Interviewer: The target is the sulfurtransferase TusA from Hyphomicrobiales: MTDAPPVLDLSGLKCPLPVLRTRKALRGLEPGAQLTVLCTDPVSVIDIPHLVTQEGDRLVSQGRDEGVFRFTIEKGGA

The starting design is an antibody Fv: VH: QVQLVQSGGGVVQPGRSLKLSCLASGYTFTSYPMNWVKQRPGRGLEWIGRINPKYLIIHYNQDFKDRFTISRDKSKNTLYLQMNSLRPEDTAVYYCARSDHDGFLDWGQGTLVTVSS VL: DIQMTQSPSTLSASVGDRVTITCKASENIDDDVSWYQQKPGKAPKLLIYGASTLQTGVPSRFSGSGSGTDFTLTISSLQPDDFATYYCGQLLLIPHTFGQGTKVEVK

Here is the predicted structure of the unmutated complex.
Amino acid sequence: MTDAPPVLDLSGLKCPLPVLRTRKALRGLEPGAQLTVLCTDPVSVIDIPHLVTQEGDRLVSQGRDEGVFRFTIEKGGA
Amino acid sequence: QVQLVQSGGGVVQPGRSLKLSCLASGYTFTSYPMNWVKQRPGRGLEWIGRINPKYLIIHYNQDFKDRFTISRDKSKNTLYLQMNSLRPEDTAVYYCARSDHDGFLDWGQGTLVTVSS
Amino acid sequence: DIQMTQSPSTLSASVGDRVTITCKASENIDDDVSWYQQKPGKAPKLLIYGASTLQTGVPSRFSGSGSGTDFTLTISSLQPDDFATYYCGQLLLIPHTFGQGTKVEVK
Repeated sequence: MTDAPPVLDLSGLKCPLPVLRTRKALRGLEPGAQLTVLCTDPVSVIDIPHLVTQEGDRLVSQGRDEGVFRFTIEKGGA
Repeated sequence: QVQLVQSGGGVVQPGRSLKLSCLASGYTFTSYPMNWVKQRPGRGLEWIGRINPKYLIIHYNQDFKDRFTISRDKSKNTLYLQMNSLRPEDTAVYYCARSDHDGFLDWGQGTLVTVSS
Repeated sequence: DIQMTQSPSTLSASVGDRVTITCKASENIDDDVSWYQQKPGKAPKLLIYGASTLQTGVPSRFSGSGSGTDFTLTISSLQPDDFATYYCGQLLLIPHTFGQGTKVEVK
């Protein structure tokens, strides 16, 4: 755990692409691994947390800065 | 036609600084991320970092984060790479590249930087 | 970080040969691999993205395949213009990474 989580930068993408790309990335992770996702589509504030719940993963944190939404997600167990 | 025209390279002594430029044309500059890529002579490609010119989201390869700074001037459609505390291992061709989420779509012609005492 | 490992490092071939270059990702990246061609003194050129989609203007003798961690670039019948160095790359995650390159040279 010496490295920052990898970043999936989805800035500029609009629904449904942020969810589709995030789902793809999460399914490639080992349990306990973390991923930071950046989005600019406002719908992502609802859709990304919903996806995290659907996948059985954990939303570690989320934030917003000047139109950029940030989500840190931890891959759950199988 | 997309064009990325690079400038600012040259021969410099170790410890000095250099600023590289990449002038973009033929597309809407703020619609695509821009990247810097290093290639040492006879070696492979190494990604330095990227900037989204619209949102000012900047990401760096950790190996370069402490000495290299990426910036842009939207009014001039120009991407920059500020290189500080240059070392002999920084001797390389530096490419700017336009990307989307699938790949590096267009590349500049490359700028040679030689760091030599 | 996602490490991309290419093999072979160097490949000797003749015009007309079928050439296969492989790229392995350290993590599952689904189909988010791209392939680049670079000739001496020139910038890289995008050939294939999404593992198998040819970029506009790329000859049909080039093809890509693979999913997950294992990817292949194939040149069905090598032409003189195809002697070059080839790189795989991924832009799925930050930091973006490339394979070490495969030089295809005259036998």

Where do they meet?

Designer: On a surface of strands, loops and helix. Numbering is sequential along each chain; H: and L: mark the heavy and light chains, and unprefixed residues are the target's. CDR-H2 covers Asp9 and Ser11, CDR-H3 reaches Leu10, Leu13 and Arg21, CDR-L1 faces Lys24, and CDR-L3 lies along Val7 and Leu8. All structures and outcomes here are computed, not measured.

Interviewer: What does the first trial, H:I57L/H:S99E, do?

Designer: H:Ile57 in CDR-H2 rests on Val68, while H:Ser99 in CDR-H3 has no steady target contact. The pair ranks higher and is carried forward. H:Leu57 lies against Asp9 and Leu38, H:Glu99 makes no lasting contact, and H:His101 loses Leu10 and Leu13. Leucine may fit better, but neither mutation can be credited alone.

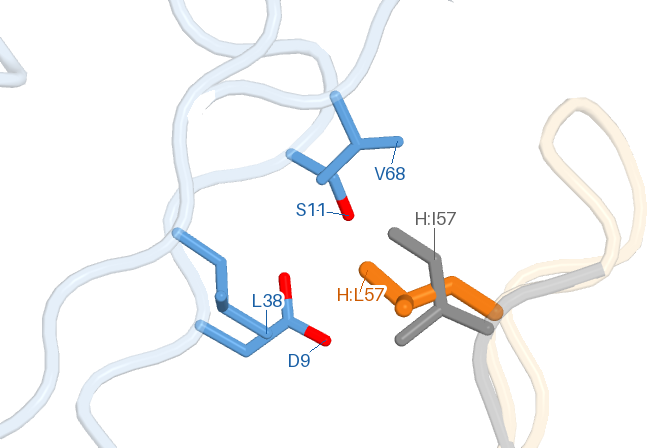
H:I57L near Asp9, Ser11, Leu38 and Val68, with the old side chain gray, the new one orange and target residues blue. Throughout, dashed lines are the polar contacts of just the one model drawn; only those that persist from model to model count as bonds in the text.

Interviewer: What about a ring there, H:L57Y?

Designer: It replaces the leucine touching Asp9 and Leu38, and computed binding goes down sharply. No reliable pose emerges; tyrosine may be too bulky for the space.

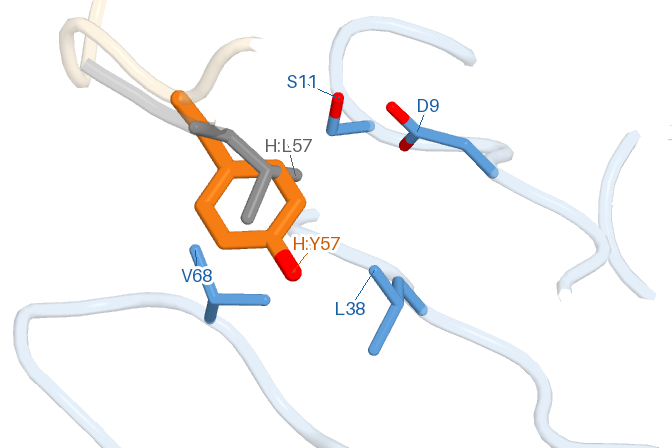
H:L57Y with Asp9, Ser11, Leu38 and Val68.

Interviewer: And H:N52L?

Designer: H:Asn52 in CDR-H2 hydrogen-bonds to Ser11. The mutation is strongly disfavored by the calculation, and the binder's placement becomes uncertain. Leucine plausibly leaves the serine hydroxyl without a polar partner.

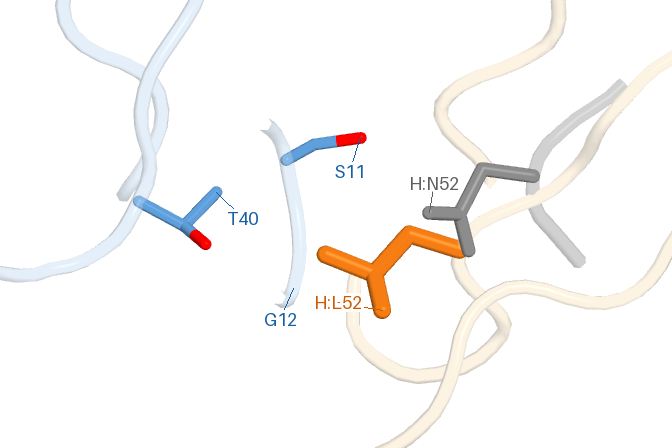
H:N52L beside Ser11, Gly12 and Thr40.

Interviewer: How does H:L57F/L:I94T fare?

Designer: H:Leu57 contacts Asp9 and Leu38; L:Ile94 in CDR-L3 leans on Val7, and their backbones share a hydrogen bond. The variant ranks far lower, with no dependable pose. Another ring at H:57 is suspect, though threonine's smaller nonpolar surface could also matter.

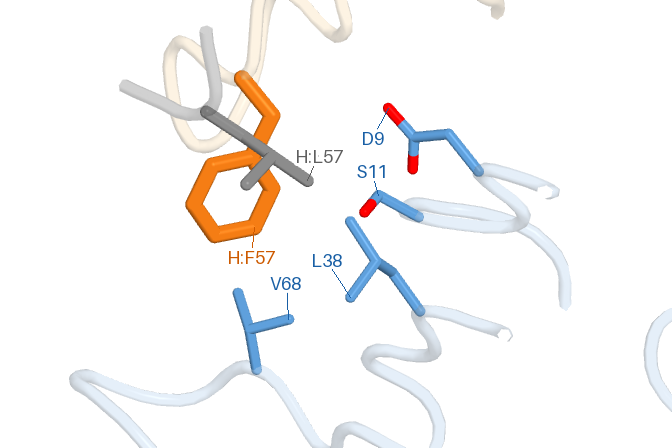
H:L57F with Asp9, Ser11, Leu38 and Val68.

Interviewer: What happens with H:Y55D/L:D30F?

Designer: H:Tyr55 in CDR-H2 covers Ser11, Gly12 and Thr40, and L:Asp30 in CDR-L1 sits against Lys24. This is expected to be a much weaker binder, and its pose is unresolved. Losing a broad ring or putting a hydrophobic one beside lysine could each be responsible.

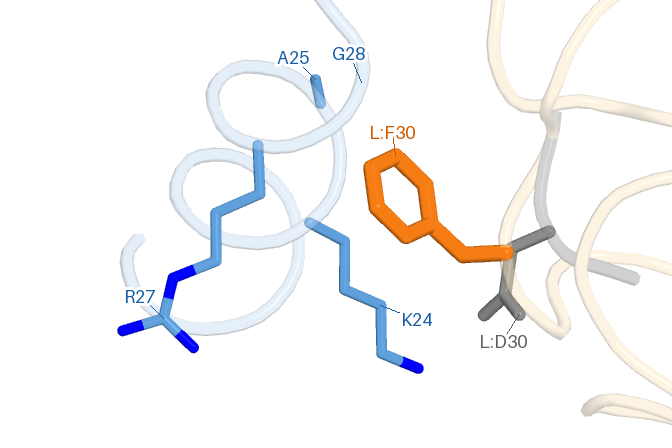
L:D30F near Lys24, Ala25, Arg27 and Gly28.

Interviewer: And L:I94Y?

Designer: This changes the isoleucine that meets Val7 through both side chain and backbone. It is predicted to be strongly deleterious. No convincing complex forms, perhaps because a compact nonpolar side chain is needed to keep the backbones paired.

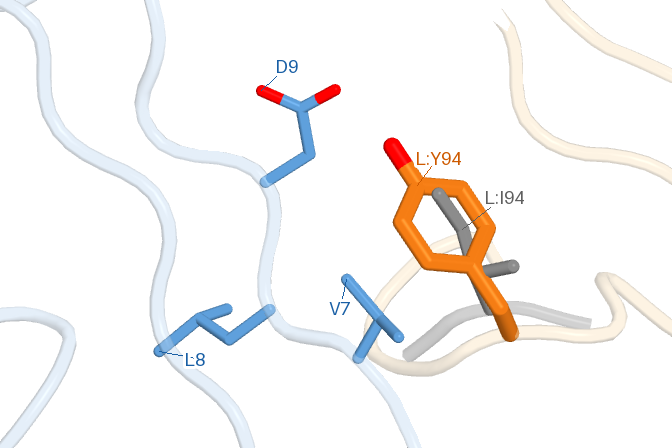
L:I94Y laid onto the earlier design's pose, with Val7, Leu8 and Asp9.

Interviewer: What about H:N52H?

Designer: Again the asparagine bonded to Ser11 is replaced. Computed binding goes up, making this the best design so far. H:His52 packs against Ser11 without that hydrogen bond, and H:Leu57 picks up Val68. A flat, polar ring may cover the serine well while remaining compatible with its hydroxyl.

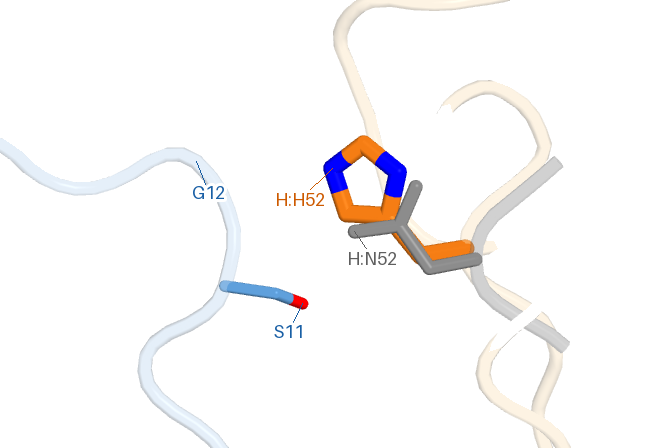
H:N52H beside Ser11 and Gly12.

Interviewer: What does a charge do, with H:L57R?

Designer: The leucine now touches Leu38 and Val68. Arginine ranks far lower and yields no trustworthy pose. Although Asp9 is nearby, a long, charged side chain probably suits those two hydrophobic residues poorly.

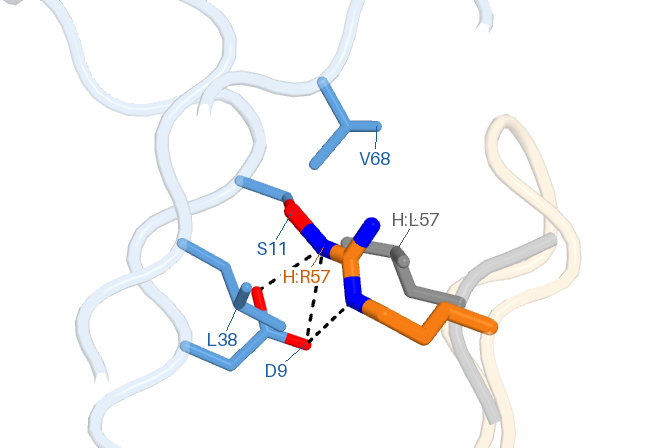
H:L57R with Asp9, Ser11, Leu38 and Val68.

Interviewer: And L:L91I?

Designer: L:Leu91 in CDR-L3 has no persistent contact with the target. The mutation is predicted to be beneficial and is kept. Isoleucine has none either, but the backbone of H:His101 gains a hydrogen bond to Arg21. The effect may be indirect, through the way the loops settle together.

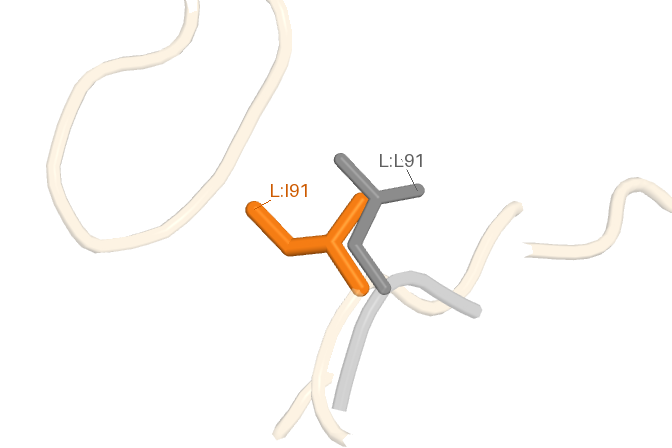
L:L91I, with no target residue close enough to be drawn.

Interviewer: How about H:H52N/L:L93G?

Designer: H:His52 rests on Ser11, and L:Leu93 in CDR-L3 on Pro6 and Leu8. The pair is heavily disfavored by the calculation and lacks a clear pose. Asparagine gave a defined pose earlier, so I suspect glycine, which removes nonpolar packing and loosens the loop, but the two aren't separated here.

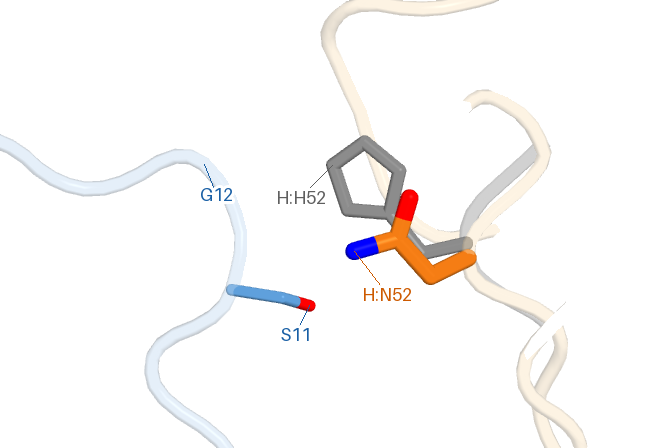
H:H52N laid onto the earlier design's pose, with Ser11 and Gly12.

Interviewer: What does H:Y55H do?

Designer: It swaps out the tyrosine spanning Ser11, Gly12 and Thr40. Computed binding drops steeply. Histidine keeps Ser11 and Thr40 but misses Gly12, suggesting that a smaller, more polar ring covers this loop less well.

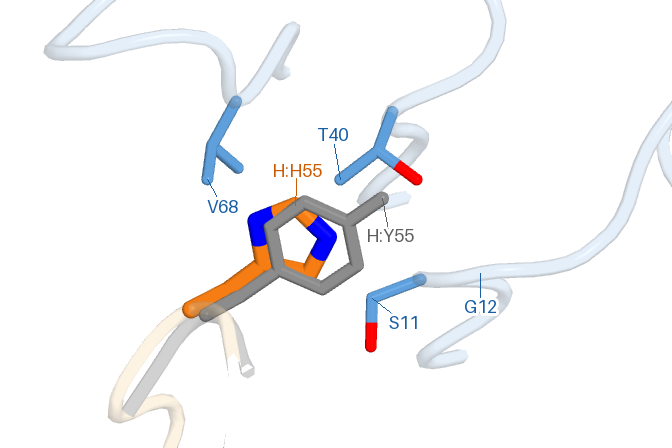
H:Y55H with Ser11, Gly12, Thr40 and Val68.

Interviewer: And L:N28S?

Designer: L:Asn28 in CDR-L1 lies against Gly28 on the target helix. The mutation is predicted to be neutral and isn't kept. Serine only grazes Gly28, and H:His101 loses Leu13, so these contacts seem to contribute little.

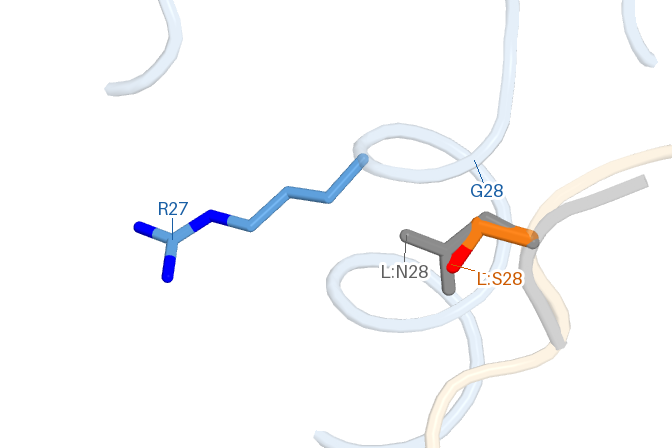
L:N28S near Arg27 and Gly28.

Interviewer: What if a side chain is removed, as in H:L57G?

Designer: At this point H:Leu57 contacts Val68. The variant is expected to be a weaker binder. Glycine just brushes Asp9, and H:Arg50 gains a hydrogen bond to the Asp9 backbone, which apparently cannot replace the hydrophobic packing.

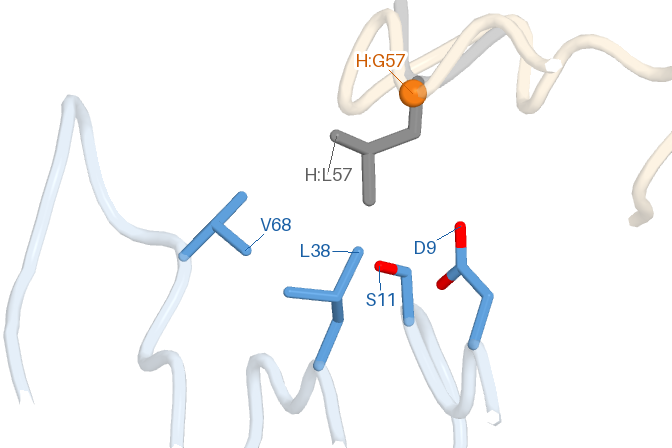
H:L57G with Asp9, Ser11, Leu38 and Val68.

Interviewer: How does H:Y55F/H:L57I compare?

Designer: The tyrosine covers Ser11, Gly12 and Thr40, and the leucine touches Val68. The pair ranks about the same, so the best design so far stands. Both replacements keep those contacts, though H:His101 loses Leu13 and L:Leu92 loses Lys24. Unless the effects cancel, the tyrosine hydroxyl is dispensable and either branched side chain serves at H:57.

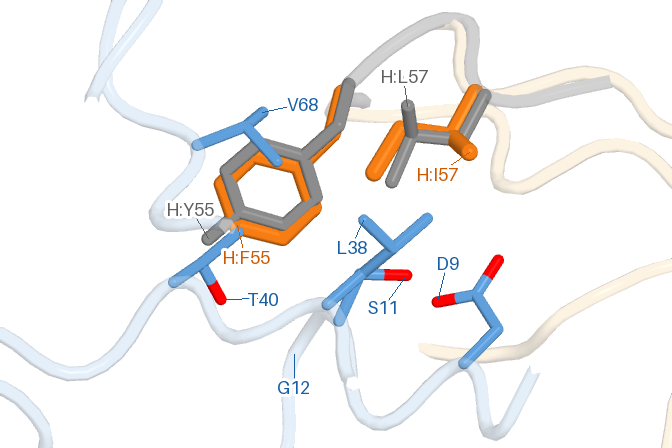
H:Y55F/H:L57I with Asp9, Ser11, Gly12, Leu38, Thr40 and Val68.

Interviewer: And H:H52Q?

Designer: It replaces the histidine against Ser11 and ranks far lower. Glutamine still touches Ser11, H:Tyr55 gains a hydrogen bond to Thr40, and H:Leu57 adds Asp9 and Leu38, while H:His101 loses Leu13 and L:Leu92 loses Lys24. These contacts don't explain so large a drop; glutamine's flexibility might be a cost.

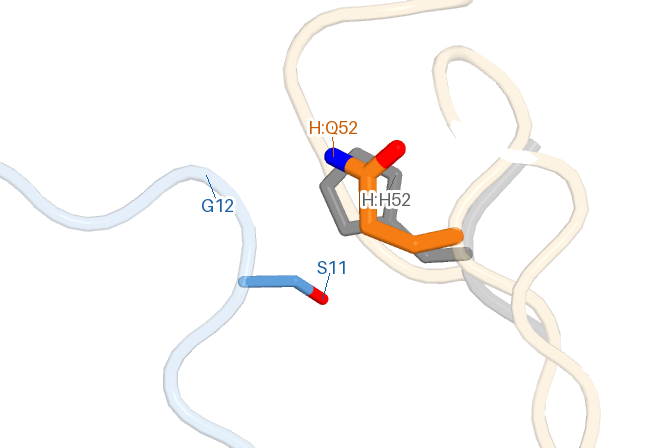
H:H52Q beside Ser11 and Gly12.

Interviewer: What about L:L93N?

Designer: L:Leu93 sits on Pro6 and Leu8. The mutation is predicted to be strongly deleterious, leaving no settled pose. Asparagine is similar in size but polar, so this patch probably needs a hydrophobic partner, which fits the glycine variant too.

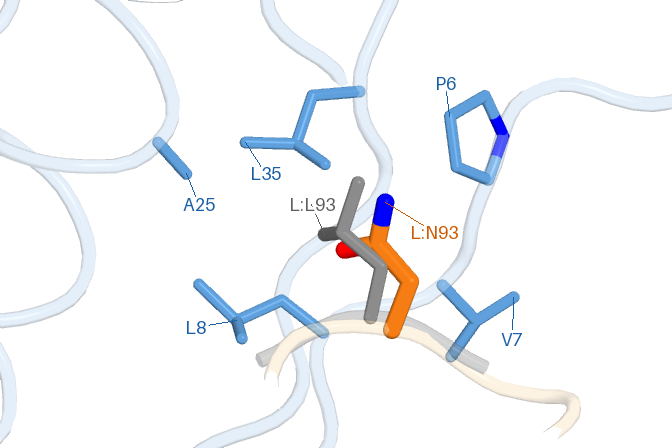
L:L93N with Pro6, Val7, Leu8, Ala25 and Leu35.

Interviewer: And L:D30N?

Designer: L:Asp30 touches Lys24 and now forms a salt bridge with Arg27. The mutation is favored by the calculation and is kept. Asparagine gives up that bridge but stays against Lys24 and hydrogen-bonds to its backbone, while L:Asp32 regains a salt bridge to Lys24. H:Leu57 shifts from Val68 to Leu38, and L:Leu92 loses Lys24 and Ala25. The amide can donate a hydrogen bond, unlike a carboxylate, and may ease repulsion among three consecutive aspartates.

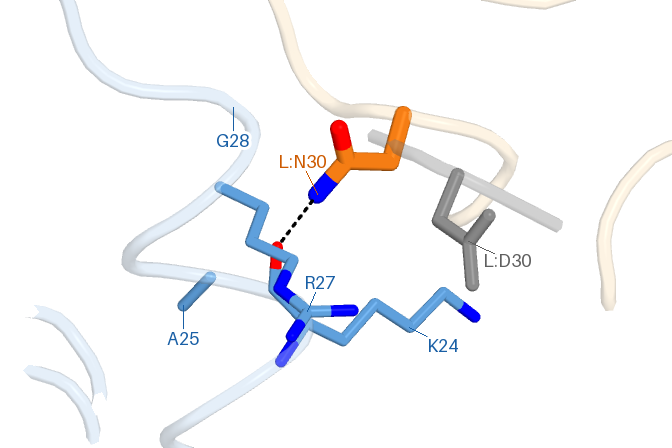
L:D30N near Lys24, Ala25, Arg27 and Gly28.

Interviewer: Which design comes out best overall?

Designer: The one carrying H:N52H/H:I57L/H:S99E/L:D30N/L:L91I. It ranks far higher than the start, with moderate confidence in its predicted interface.

Its sequence is: VH: QVQLVQSGGGVVQPGRSLKLSCLASGYTFTSYPMNWVKQRPGRGLEWIGRIHPKYLLIHYNQDFKDRFTISRDKSKNTLYLQMNSLRPEDTAVYYCAREDHDGFLDWGQGTLVTVSS VL: DIQMTQSPSTLSASVGDRVTITCKASENINDDVSWYQQKPGKAPKLLIYGASTLQTGVPSRFSGSGSGTDFTLTISSLQPDDFATYYCGQILLIPHTFGQGTKVEVK

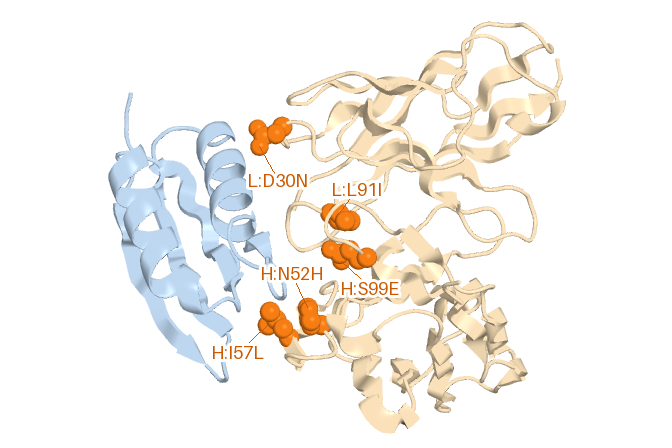
The whole final complex, target pale blue and binder pale orange, with side chains that differ from the start as orange spheres.

Interviewer: So what does this target want from a binder?

Designer: In CDR-H2, the predictions favor histidine at H:52 against Ser11, a six-membered aromatic ring at H:55 over Thr40 and the Ser11 loop, and leucine or isoleucine at H:57 near Leu38 and Val68. In CDR-L3 they favor leucine at L:93 on Pro6 and Leu8, isoleucine at L:94 on Val7, and isoleucine in a supporting role at L:91.

Polar contacts complete the modelled interface: H:Arg50 and H:His59 with Asp9, H:His101 and H:Asp102 with Arg21, and L:Asp31 and L:Asp32 with Lys24, though none of these was varied. Beside them, a neutral amide at L:30 is preferred to a third aspartate.

The predictions argue against rings, arginine or glycine at H:57, leucine or glutamine at H:52, a smaller polar residue at H:55, lost hydrophobic bulk at L:93, and tyrosine at L:94.